The target is a kinase from Streptomyces, or possibly one domain of it.

Target sequence: MAVVAGAGGGPDVAVLVGLQAAGKSTFYAQCLSDRYELVSKDLFPRGARNKQARQMRLVAEHLAAGRAVAVDNTNPSPQEWGPLVEAAHAHGATATAYWFPPDVAGSLRRNAAREGRDRVPDVGVLATCERLRRPSAADGFDAVHEVRFDGRGGFTVRP

The starting design is a 63-residue helical minibinder: MKEITEEERRFMERLLEWARRRGVDDEDEIDLEAGLIYYLRRGYPYEQMIKDFEEWVRYYLGE

Backbone model:
């Protein structure tokens, strides 16, 4: 299990990057939850306005308190992760990407098995896949890890 | 996949305006636009696209 620490001992912002139903929330629960607070737009009321501003306020609050924070959204491109990287660095924190390589068929299958508000329309998965980019150091991340299922209910995490 | 025509782009902009007036958040609108582009590039019937788009907007609004 990779351990992420902020530069100079500051906190870290973990940005999960991947399709819906790629295992991001399970990964957070198994691997990050004991050290990272959680921010996810899926936890906000549906129909709420200003979800981006609310996310960024929560991230800033955690960082100001010296707490590491994981952002569990699809975060598919610089448009989504750019503000997070910027916020991390503005607070003297590191930004770490956790990249979940796309498996569209797997995501569609797992998403279709979801119930209620957790299930996104199929076009949402497909559209996210069209936008999805692998994050890199050129994007400002201090570290980028690749996350895969290990076949035994857990994950492998590689630099 | 085909290029999106100016007429198709205007159609897409109309749907996005409708979603905005319904109260869709700015970042959710980005996802909606990506979905419309996905359909337009593949030549899906507009009826299918409108139906799925309306369902997707209701999903974001919690309806």
């Amino acid at each position: 299990m990779a351990v992420v620490a902020g530069a100079g001992g500051g906190p870290d912002v973990a940005v999960l990057v991947g399709l819906q139903a790629a295992g991001k929330s399970t990964f957070y629960a198994q691997c990050l939850s004991d050290r990272y607070e959680l921010v996810s737009k899926d936890l906000f009321p549906r129909g709420a306005r200003n979800k981006q501003a609310r996310q960024m306020r929560l991230v800033a609050e955690h960082l100001a308190a010296g707490r590491a924070v994981a952002v569990d959204n699809t975060n598919p491109s610089p448009q989504e992760w750019g503000p997070l990287v910027e916020a991390a660095h503005a607070h003297g924190a590191t930004a770490t990407a956790y990249w979940f390589p796309p498996d569209v068929a797997g995501s569609l299958r797992r998403n279709a098995a979801r119930e209620g508000r957790d299930r996104v329309p199929d076009v949402g998965v497909l559209a996210t896949c069209e936008r999805l980019r692998r994050p890199s150091a050129a994007d400002g991340f201090d570290a980028v890890h690749e996350v895969r299922f290990d076949g035994r209910g857990g994950f492998t995490v590689r630099p | 996949m085909k290029e999106i025509t100016e007429e198709e782009r205007r159609f897409m902009e109309r749907l996005l305006e409708w979603a905005r007036r319904r109260g869709v958040d700015d970042e959710d609108e980005i996802d909606l636009e990506a979905g419309l582009i996905y359909y337009l590039r593949r030549g899906y019937p507009y009826e299918q696209m409108i139906k799925d788009f309306e369902e997707w907007v209701r999903y974001y609004l919690g309806e």

The site on the target has a basic stretch (K41, R46, R49, K51), a largely nonpolar patch (V120, P121, V123, G124, L126, A127) and a charged pair, E130 and R131. The binder faces it with its second and third helices.

Nothing here is measured: the structures are computed, and each change in binding reflects a model's assessment of the interface. Each step edits the binder, starting from the running best, and is compared with that design.

Step 1. Binder Y39 rests on target V123, and binder W56 covers target P121, V123 and G124. In what direction, if any, would Y39F+W56D move binding?

Prediction: Sharply downward. The model finds no reliable pose. A charged aspartate on a nonpolar patch is the likelier cause, though the loss of the tyrosine hydroxyl may contribute.

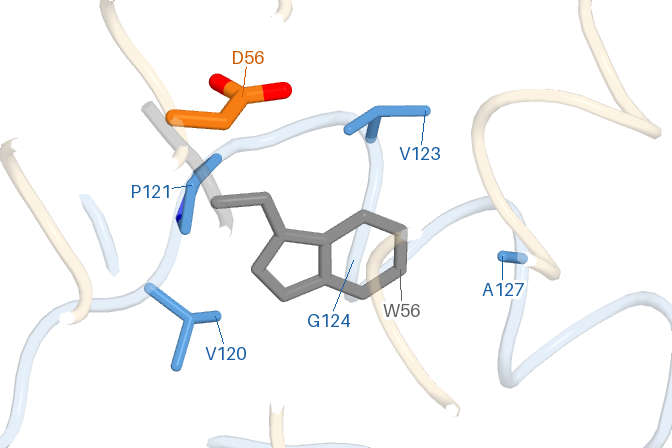
W56D beside target P121, V123 and G124, with the old side chain gray, the new one orange and target residues blue. These views use one predicted model apiece and draw its polar contacts as dashes; the discussion ignores those that don't recur across predictions.

Step 2. Binder M49, in the third helix, has no steady contact with the target. Is the binder weaker or stronger with M49V?

Prediction: Neither. Valine makes no steady contact either, which probably explains the indifference. Binder E27 stops packing against target Q52, at no evident cost. The starting design stays.

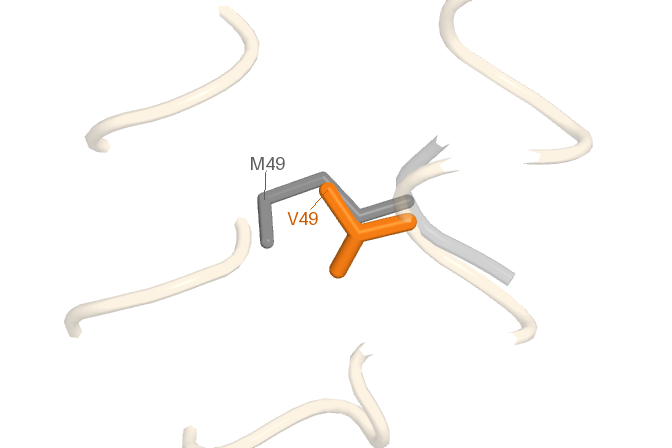
M49V, with no target residue near enough to draw.

Step 3. Binder D25, in a loop, hydrogen-bonds to the backbone of target N50, while binder L61 grazes target R46 and G47. Where does D25T+L61P belong: stronger binder, weaker binder or no change?

Prediction: Weaker binder. Its placement becomes uncertain. Threonine removes a negative charge beside the basic stretch, and proline may disturb the end of the third helix. Either could be responsible.

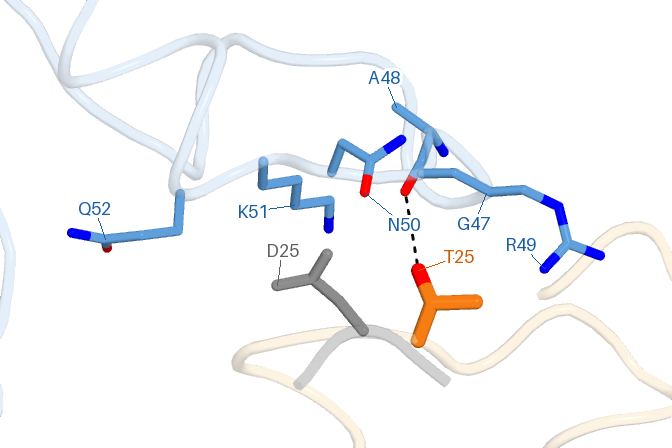
D25T near target R49, N50 and K51.

Step 4. Binder D28 forms a salt bridge with target K51, and binder R41 forms one with target E130. Which way, if at all, does D28Y+R41K shift binding?

Prediction: Strongly upward. Y28 hydrogen-bonds to target K51, and the binder's new lysine keeps the bridge to E130. Binder D25 now packs against target R49 and binder E27 bonds to the backbone of target Q52, while binder Y60 loses its backbone bond to target G47. The binder may sit better along the basic stretch, though neither edit can be credited alone. This becomes the running best.

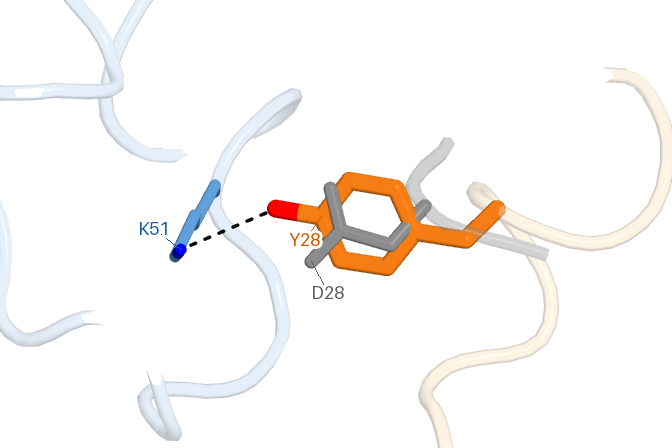
D28Y beside target K51.

Step 5. Binder D31 pairs with target R131 but also lies near the like-charged target E80. Binder Y38 packs against target L126. Does D31A+Y38R weaken or strengthen the binder?

Prediction: Much weaker. No convincing pose remains. Alanine removes the possible repulsion but also the salt bridge, and arginine puts a charge where a ring met a leucine. Both could hurt.

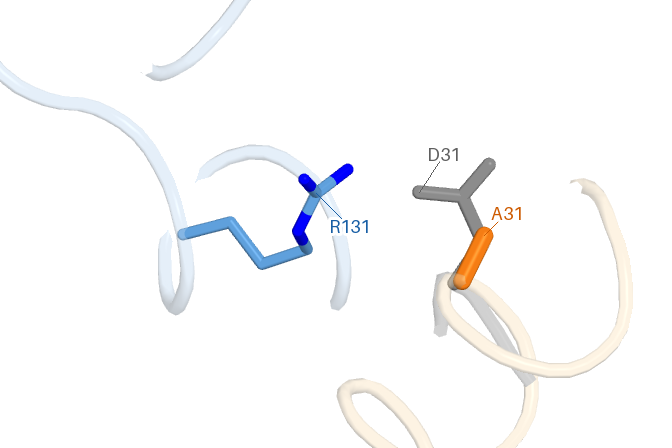
D31A near target R131, with the variant laid onto the earlier design's pose.

Step 6. Binder E8 sits in the first helix, without steady target contact. Is E8D a case of stronger binder, weaker binder or no change?

Prediction: Stronger binder. D8 has no steady contact either. Binder E27 gains a hydrogen bond to the backbone of target K51 and loses its salt bridge with target K41, but the contacts offer no clear explanation for the gain. E8D joins the running best.

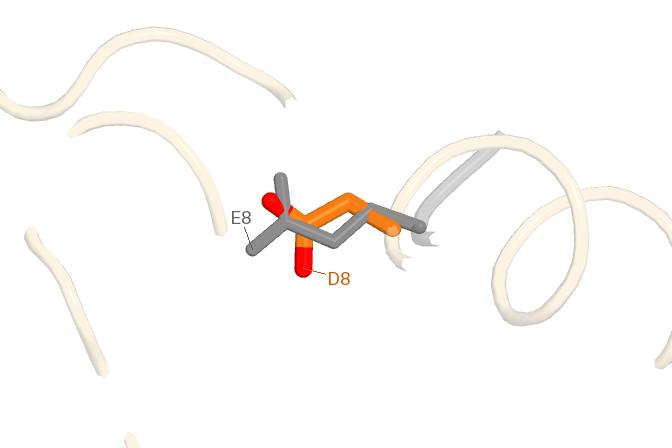
E8D, with no target residue within drawing range.

Step 7. Binder Y28 hydrogen-bonds to target K51, and binder W56 spans target P121, V123, G124 and A127. In what direction, if any, would Y28F+W56L take binding?

Prediction: Far downward. L56 keeps all of those partners except A127, but F28, lacking the hydroxyl, has no steady contact. Binder G23 and D25 also lose their hold on target R49 and N50. Binder E27 regains target K41 and binder D52 meets target V123, evidently without making up the difference. The losses cluster along the basic stretch, which points toward Y28F without isolating it.

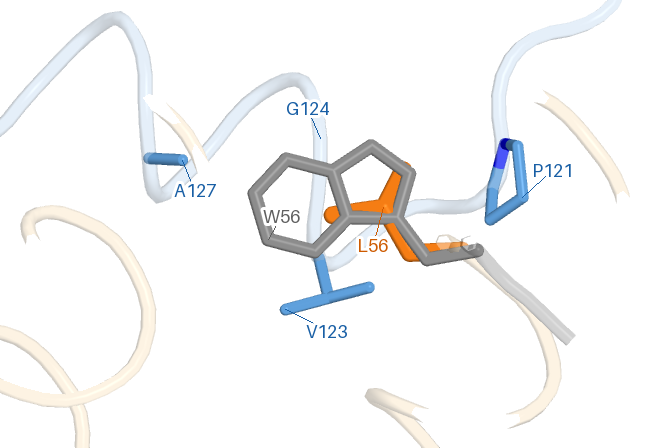
W56L against target P121, V123, G124 and A127.

Step 8. Binder E27 packs against target K51 and Q52 and hydrogen-bonds to their backbone. Binder L61 only brushes target G47. Weaker or stronger with E27F+L61I?

Prediction: Weaker by a wide margin. F27 lies against target K41 and E80 instead, and I61 stays peripheral. Binder Y28 gains packing on target K51, but binder A34 loses target A127 and E130, and binder K41 loses its bridge to E130. A phenyl ring cannot replace the glutamate's hydrogen bonds, so E27F is the likelier cause.

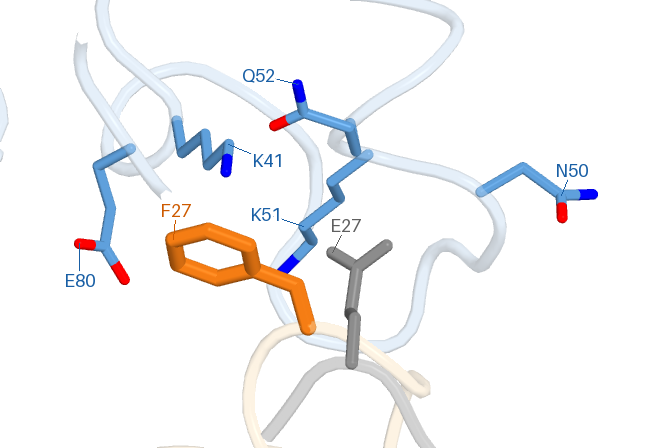
E27F among target K41, N50, K51, Q52 and E80.

Step 9. Binder Y39, in the second helix, packs against target V123. Which bin takes Y39I: stronger binder, weaker binder or no change?

Prediction: Much weaker binder. This edit alone leaves the model unable to place the binder with confidence. Nonpolar character is apparently not enough here: the shorter, branched isoleucine may lack the reach and flat face of tyrosine.

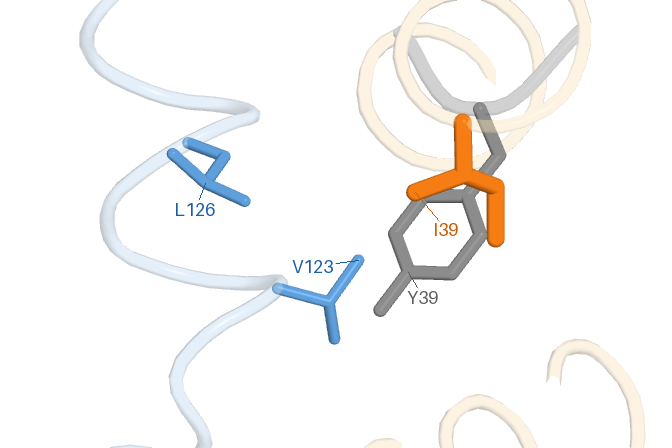
Y39I beside target V123 and L126.

Step 10. Binder Y38 leans on target L126, and the binder's last residue, E63, makes only glancing contact with target R46. Which way, if any, would Y38P+E63P send binding?

Prediction: Steeply downward. There is no dependable pose. Proline at 38 removes the ring and a backbone hydrogen bond within the helix, which probably matters more than a change at the chain's tip.

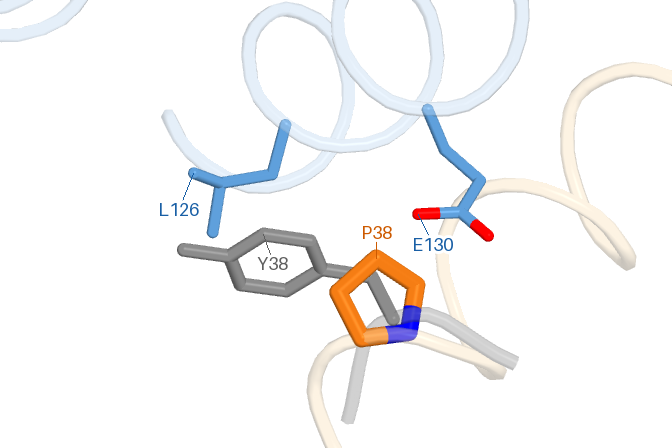
Y38P near target L126 and E130.

Step 11. Binder W56 covers target P121, V123, G124 and A127, while binder Y60 skims target R46 and G47. Is the binder weaker or stronger with W56L+Y60F?

Prediction: Stronger. L56 packs on P121, V123 and G124, and F60 remains at the margin. Binder E27 recovers its salt bridge with target K41, and binder D52 packs against target V123. Leucine evidently can serve on this patch, which adds to the suspicion of Y28F in step 7. The gain cannot be assigned to either edit alone, and both enter the running best.

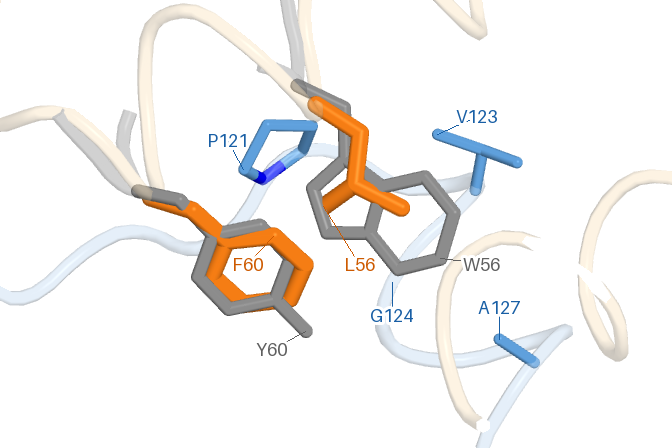
W56L+Y60F, with target P121, V123, G124 and A127.

Step 12. In the second helix, binder D26 lightly touches target R49, and binder G35 lightly touches target V123 and A127. How does D26P+G35A sort: stronger binder, weaker binder or no change?

Prediction: No change to speak of. Both new residues keep the same faint contacts. Binder E27 loses its bridge to target K41 and its packing on target K51, and binder L56 loses target P121. Proline is probably tolerated because helices accept it near their start. Neither edit is kept.

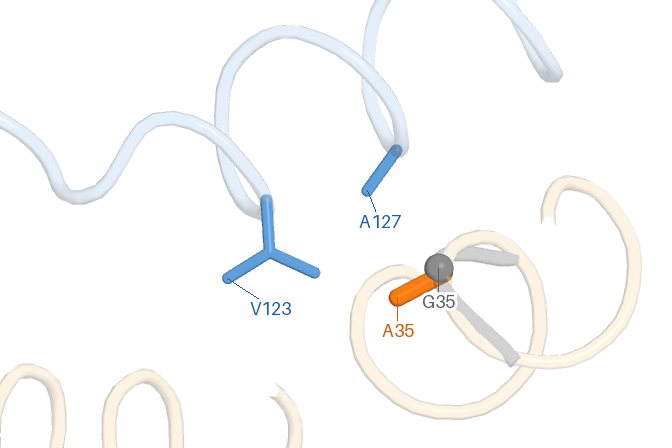
G35A near target V123 and A127.

Step 13. Binder E27 bridges to target K41, packs against target K51 and Q52, and bonds to their backbone. In what direction, if any, does E27R move binding?

Prediction: A long way downward. The binder has no trustworthy pose. Arginine brings positive charge to a spot flanked by two target lysines and cannot accept hydrogen bonds as glutamate does. Together with step 8, this suggests the position needs its carboxylate.

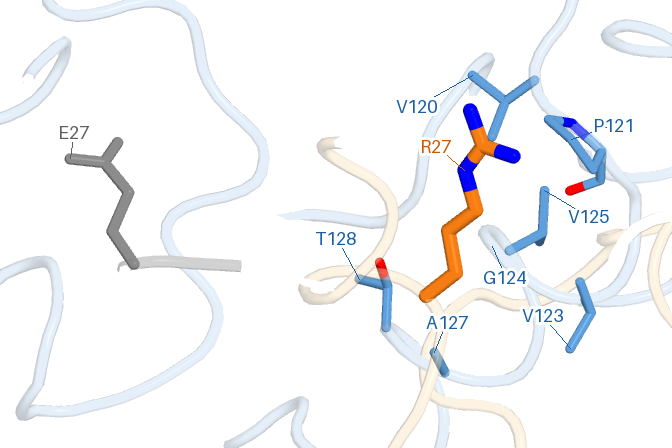
E27R, with the variant laid onto the earlier design's pose and target V120, P121, V123 and G124 among the residues drawn.

Step 14. Binder L56 sits on target P121, V123 and G124. Weaker or stronger with L56P?

Prediction: Far weaker. The model cannot settle on a pose. Tryptophan and leucine both offer nonpolar bulk on a regular helix, whereas proline likely covers less of the patch and distorts the helix too.

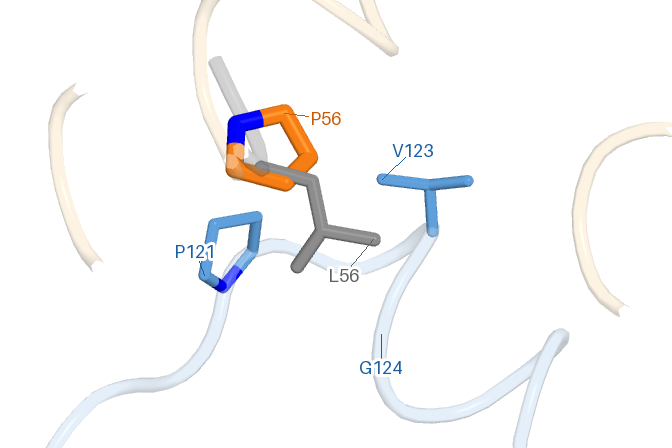
L56P by target P121, V123 and G124, with the variant laid onto the earlier design's pose.

Step 15. Binder Y39 packs against target V123 and L126, and binder Y59 against target R46, V120 and P121. Does Y39N+Y59Q give a stronger binder, a weaker binder or no change?

Prediction: A much weaker binder. Its position on the target is uncertain. Two rings give way to smaller polar amides, probably poor partners for this largely nonpolar surface. Since replacing Y39 alone is costly in step 9, the share owed to Y59Q is unclear.

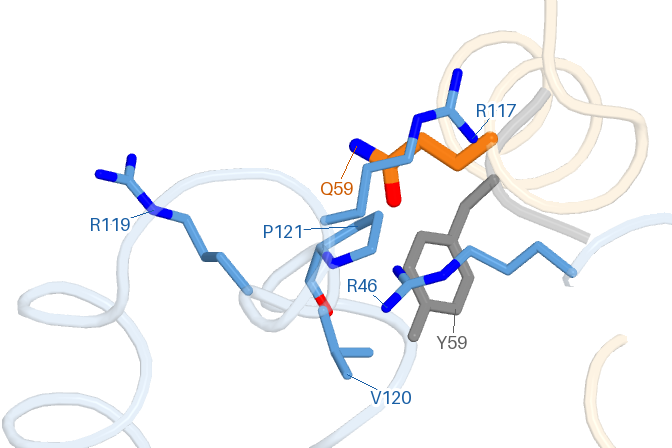
Y59Q near target R46, V120 and P121, with the variant laid onto the earlier design's pose.

Step 16. Binder D31 forms a salt bridge with target R131, and binder Y59 rests against target R46, V120 and P121. Which way, if at all, would D31E+Y59K move binding?

Prediction: Sharply downward. No reliable pose emerges. Glutamate keeps the charge at 31, though its extra length may spoil the fit. Lysine at 59 is the likelier problem, since it removes a ring and sets a positive charge near target R46.

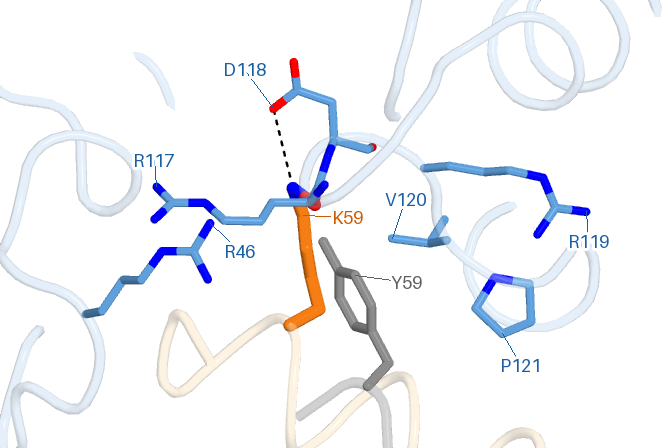
Y59K near target R46, R117, V120 and P121.

The best design overall comes from step 11 and carries E8D+D28Y+R41K+W56L+Y60F. It is predicted to bind far better than the start, with a confidently modelled interface.

Final sequence: MKEITEEDRRFMERLLEWARRRGVDDEYEIDLEAGLIYYLKRGYPYEQMIKDFEELVRYFLGE

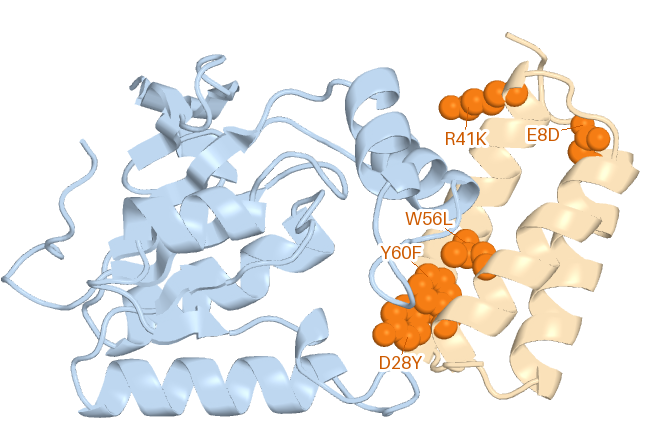
The whole final complex, with the target pale blue, the binder pale orange and the side chains that differ from the start as orange spheres.

So what does this target want? Along its basic stretch, the predictions favor binder side chains that accept hydrogen bonds: aspartate at 25 for the N50 backbone, glutamate at 27 for the backbone of K51 and Q52, and tyrosine at 28 for K51. At the target's charged pair, they favor aspartate at binder 31 facing R131 and lysine at binder 41 facing E130.

Over the nonpolar patch, they favor tyrosines at binder 38, 39 and 59, with leucine sufficient at 56. The case is most direct for E27 and Y39, each replaced on its own, while most other preferences rest on paired edits.

The predictions argue against charged or small polar side chains on that patch, a positive charge or phenyl ring at binder 27, isoleucine at 39, and proline within the contacting helices, although it appears tolerated at the start of the second.